# Tuning an antibody Fv against an ArsR family regulator

A lone tryptophan stands out among the arginines, glutamates and leucines of this site on a bacterial ArsR family transcriptional regulator. The binder is an antibody Fv. Every structure and change in binding here is computed, not measured.

Target: MRRLERVLQALADPTRRRILDLLAEGDLAAGEIAAHFPAISRPAVSQHLAVLREAGLVRERREGRRRIYQLEPEPLRELWEGWLARYQRFWDDRLASLKRLVESADWEGEGQEEDGGSRIPPDRGGS

Starting design: VH: EVQLVQSGAEVKKPGASVKVSCKASGYTSTSAYIHWVRQAPGQGLEWIGYIHPYDGYTTYRRKFQGRVTMTADTSTSTVYMELSSLRSEDTAVYYCARGRSGPRSRGRLDYWGQGTLVTVSS VL: DVQVTQSPSSLSASVGDRVTITCRSSQSVEIFKFLFFLSWYLHKPGKAPQLLIYEISKRASGVPDRFSGSGSGTDFTLTISSLQPEDFATYYCQQDFFGLLTFGQGTKVEIK

Numbering runs sequentially along each chain. Antibody residues are marked VH or VL, and unmarked residues belong to the target. Each step makes one substitution in the reference, the best design so far.

## 1. VH G102R

What happens when a CDR-H3 glycine becomes arginine? Predicted affinity is far lower. The glycine backbone hydrogen-bonds to D27, and although arginine could in principle pair with that acid, the variant has no reliable pose. The loop may depend on glycine's small size or flexibility.

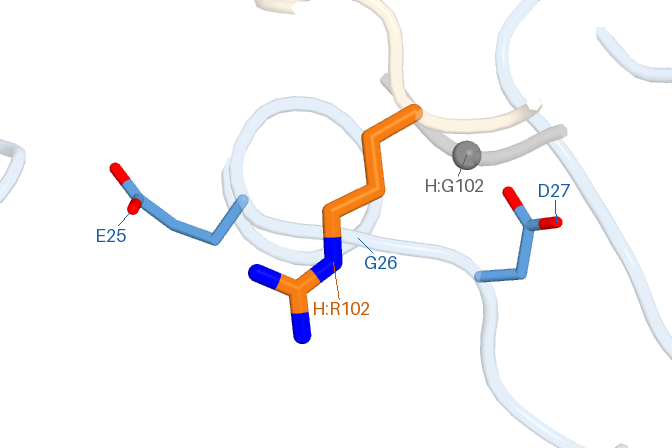
VH G102R near E25, G26 and D27, with the old side chain gray, the new one orange and target residues blue. In every panel, a dashed line is a polar contact in that particular model; the discussion ignores those that don't recur across predictions.

## 2. VH G102S

How does serine fare in the same place? The predicted effect is negative, though less so than with arginine. The pose is again uncertain, leaving the fate of the D27 bond unknown. Even a small side chain seems to disturb this loop.

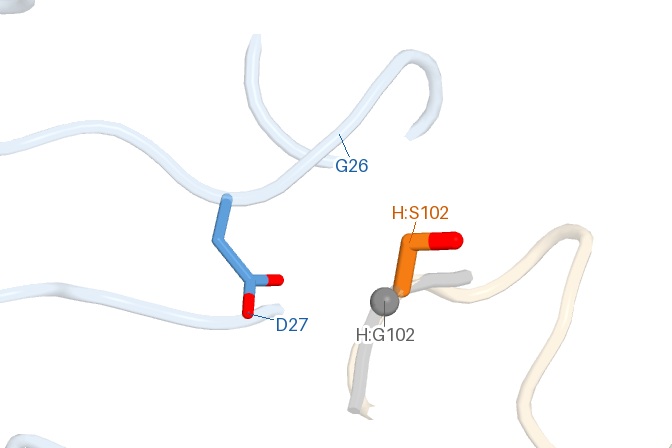
VH G102S beside target G26 and D27.

## 3. VL L100I

Does it matter where this CDR-L3 side chain branches? Predicted affinity is about the same, so leucine stays. Both isomers rest against R77. The backbone of VL F98 loses its hydrogen bond to R77, apparently at little cost.

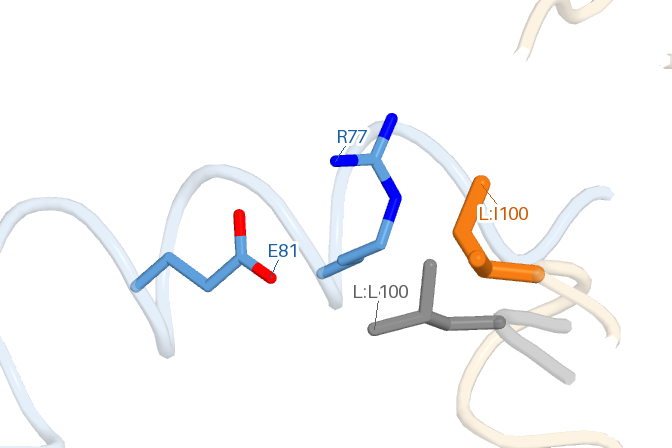
VL L100I with target R77 and E81.

## 4. VH Y57R

What if arginine replaces this CDR-H2 tyrosine? Predicted affinity is lower. The tyrosine lies against R59 and E72 and hydrogen-bonds to E74, whereas the arginine variant cannot be placed with confidence. Despite the nearby acids, a positive charge may sit poorly beside R59.

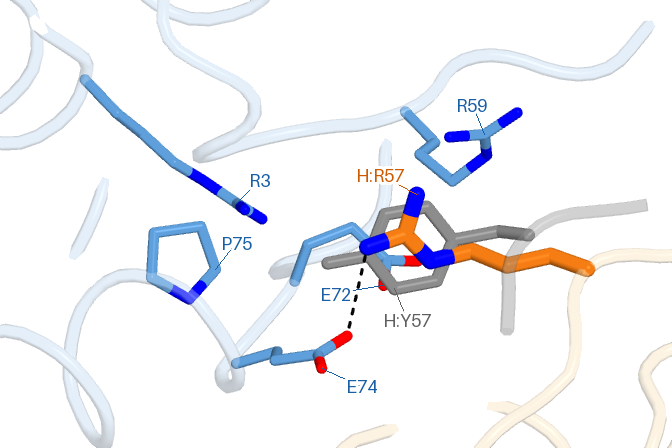
VH Y57R among target R59, E72 and E74.

## 5. VL L38F

What does a bulkier side chain do at this CDR-L1 position? The predicted effect is neutral, and the reference stands. Neither leucine nor phenylalanine makes lasting contact with the target, which probably explains the indifference.

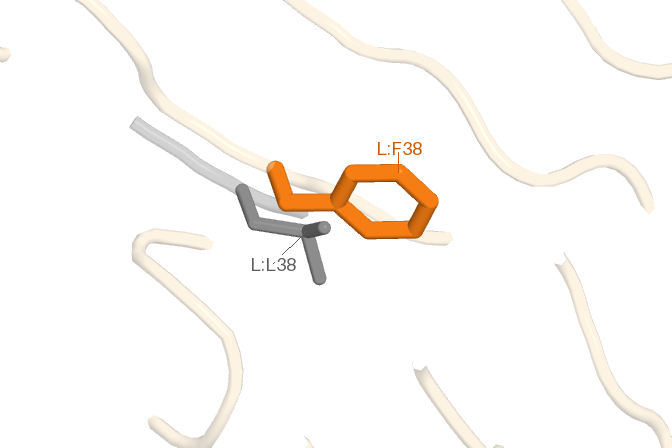
VL L38F, with no target residue close enough to draw.

## 6. VH Y33S

How does the design respond when a CDR-H1 tyrosine shrinks to serine? Predicted affinity is much lower. Tyrosine hydrogen-bonds to R59 and Q70, and without it no dependable pose emerges. Serine also has a hydroxyl, but presumably cannot span the same distance.

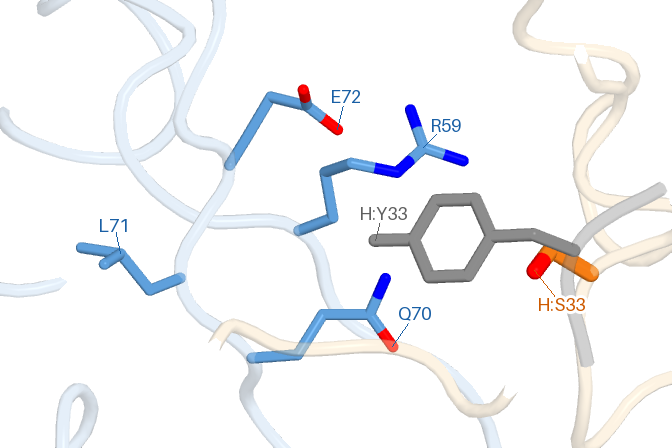
VH Y33S facing target R59, Q70, L71 and E72.

## 7. VH H52Y

What comes of exchanging a CDR-H2 histidine for tyrosine? Predicted affinity is higher, and this becomes the reference. Histidine leaned on R59, while the longer tyrosine reaches Q70 with a hydrogen bond.

Its neighbours adjust too. VH Y33 now packs against Q70, and VH R106 gains a hydrogen bond to Q70 and a salt bridge with E72. Hydrogen bonds from VH Y33 to R59 and VH Y50 to E72 disappear, as does the contact of VL I31 with L95. The network around Q70 seems to outweigh these losses.

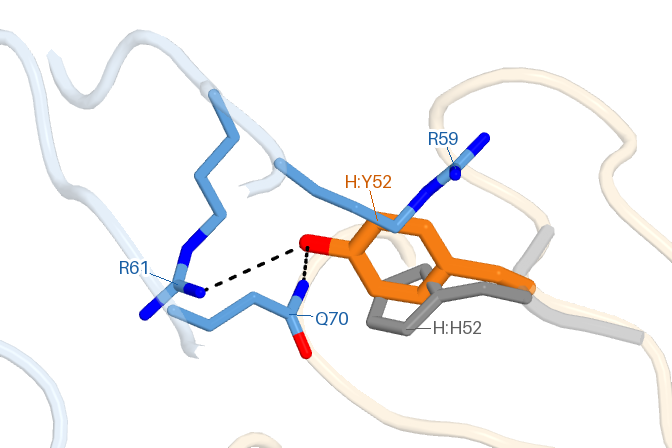
VH H52Y with target R59, R61 and Q70.

## 8. VH S101E

What follows from placing a negative charge near R61? Predicted affinity is essentially unchanged, so serine remains. Its hydrogen bonds to D27, R61 and Q70 give way to packing and a salt bridge with R61. However, the glutamate also lies near the like-charged E63, and VH Y52 loses its bond to Q70. Gains and costs plausibly cancel.

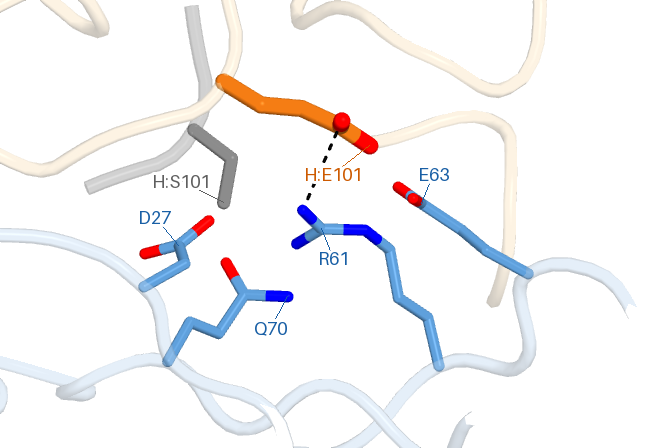
VH S101E amid target D27, R61, E63 and Q70.

## 9. VL F98E

And how does glutamate fare in CDR-L3, near R77? The predicted effect is strongly negative. Phenylalanine nestles against P73, L76 and R77, while the variant yields no trustworthy pose. A charged group is probably a poor replacement for a ring covering this largely nonpolar patch.

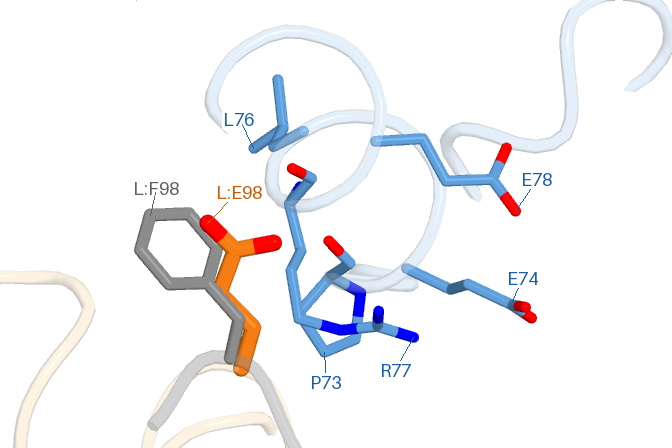
VL F98E laid onto the earlier design's pose, near target P73, L76 and R77.

## 10. VH P103A

What happens if the CDR-H3 proline gives way to alanine? The predicted effect is positive, and the substitution joins VH H52Y in the reference. Proline touched A24 and L71, and alanine keeps only L71. New backbone hydrogen bonds link VH G102 to Q70 and VL F98 to R77, although VL D1 comes near the like-charged E81. Removing proline's constraint may let the loop settle more comfortably.

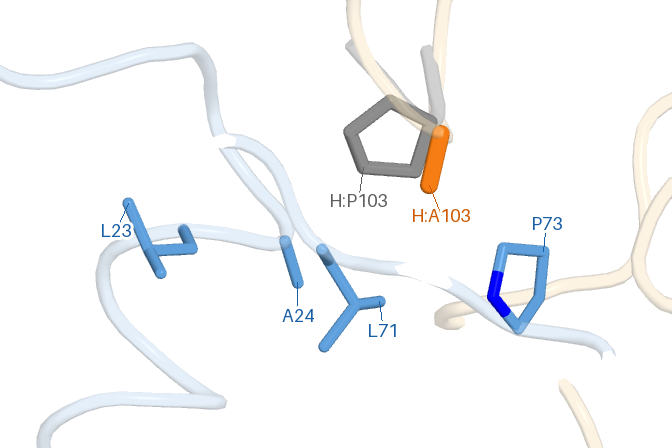
VH P103A beside target A24, L71 and P73.

## 11. VH Y54F

Does the hydroxyl of this CDR-H2 tyrosine matter? Without it, predicted affinity is lower. Either ring lies against R61, but only tyrosine hydrogen-bonds to the backbone of R62. That bond is the likeliest explanation, though VL F97 also leaves W80 while VH R104 gains packing against E25.

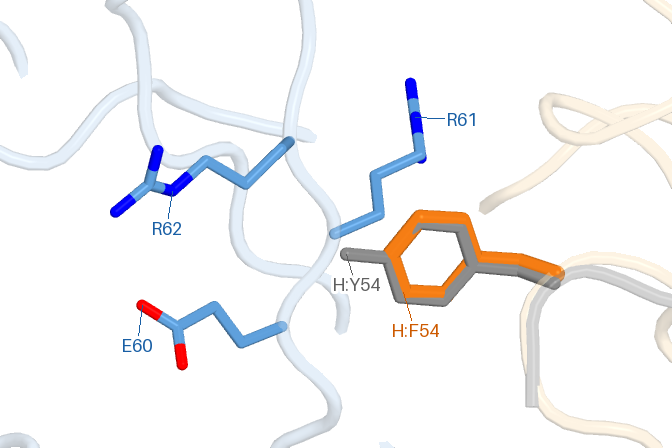
VH Y54F along target E60, R61 and R62.

## 12. VL F98P

How does proline compare with the phenylalanine here? Predicted affinity is far lower. Proline retains the P73 contact and the backbone bond to R77, but no longer packs against L76 or R77.

The pose shifts, bringing VL Q27 and VL I31 onto W80, while VH Y33, VH G102 and VH R106 each lose an interaction with Q70. Together with step 9, this suggests that the patch needs a broad hydrophobic side chain.

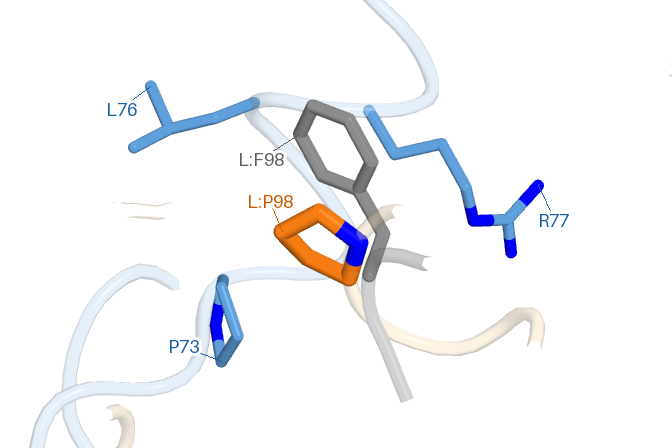
VL F98P against target P73, L76 and R77.

## 13. VH G102Y

What does an aromatic ring do in place of the CDR-H3 glycine? Its predicted effect is negative. Tyrosine trades the backbone bond to Q70 for packing against E25 and G26. Among other rearrangements, VH T30 gains hydrogen bonds to R61 and E63, while VH S101 loses its bond to R61. Since arginine and serine also fell short, glycine's backbone freedom may be what counts.

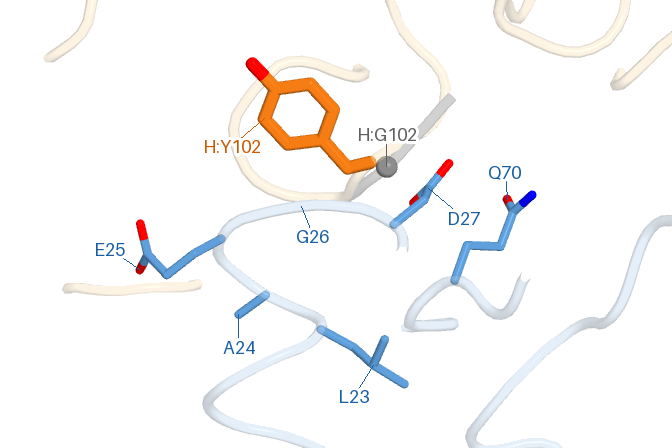
VH G102Y near target E25, G26, D27 and Q70.

## 14. VH A103V

What if the new alanine grows into valine? Predicted affinity holds about level, and alanine is kept. Valine touches A24 and P73 as well as L71, but the pose moves and VH G102 loses its backbone bond to Q70. The added packing may merely offset that loss.

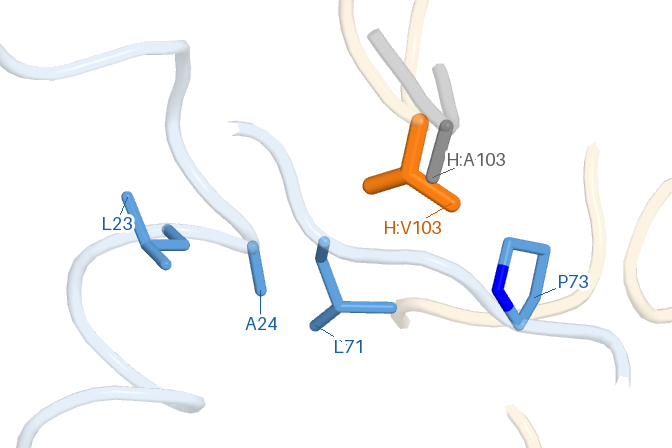
VH A103V with target A24, L71 and P73.

## 15. VH Y57H

How does histidine do where arginine was tried in step 4? Predicted affinity is higher, making this the reference. Histidine stays against R59 but gives up tyrosine's contact with E72 and hydrogen bond to E74. As the pose shifts, VL D1 moves away from E81 and VL F97 leaves W80.

The contacts do not clearly explain the gain. Relief of repulsion may help, and a compact, mostly neutral ring may suit R59 better than arginine does.

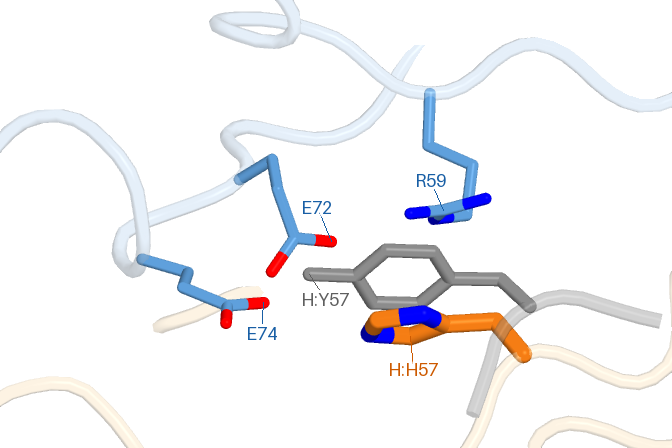
VH Y57H beside target R59, E72 and E74.

## What this target wants

The best design carries VH H52Y, VH P103A and VH Y57H, and its predicted affinity is far higher than that of the start.

Final design: VH: EVQLVQSGAEVKKPGASVKVSCKASGYTSTSAYIHWVRQAPGQGLEWIGYIYPYDGHTTYRRKFQGRVTMTADTSTSTVYMELSSLRSEDTAVYYCARGRSGARSRGRLDYWGQGTLVTVSS VL: DVQVTQSPSSLSASVGDRVTITCRSSQSVEIFKFLFFLSWYLHKPGKAPQLLIYEISKRASGVPDRFSGSGSGTDFTLTISSLQPEDFATYYCQQDFFGLLTFGQGTKVEIK

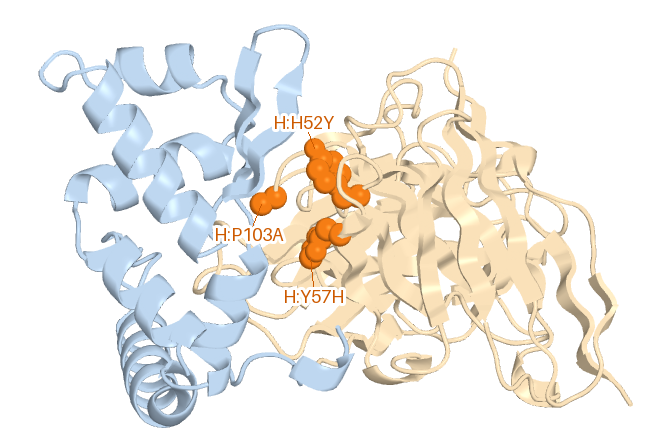
The final complex, with the target pale blue, the binder pale orange and side chains that differ from the start as orange spheres.

Along the target's strands, the predictions favor tyrosines that both pack and hydrogen-bond: VH Y33 and VH Y52 at Q70, and VH Y54 at R61 and the R62 backbone. Beside R59, they prefer histidine at VH 57 to tyrosine or arginine.

In CDR-H3, they favor glycine at VH 102 and a small nonpolar residue, alanine or valine, at VH 103. On the helical patch of P73, L76 and R77, they favor the large hydrophobic ring of VL F98. Modelled salt bridges from VH D55, VH R104 and VH R106, along with VL F32 against W80, add to the interface, though none of these positions was varied.

VL 38 and VL 100 tolerate the hydrophobic swaps tried, and VH 101 accepts glutamate without benefit. The predictions argue against giving VH 102 a side chain, shortening VH Y33, removing the hydroxyl of VH Y54, or replacing an interface ring with a charge simply because an opposite charge lies nearby.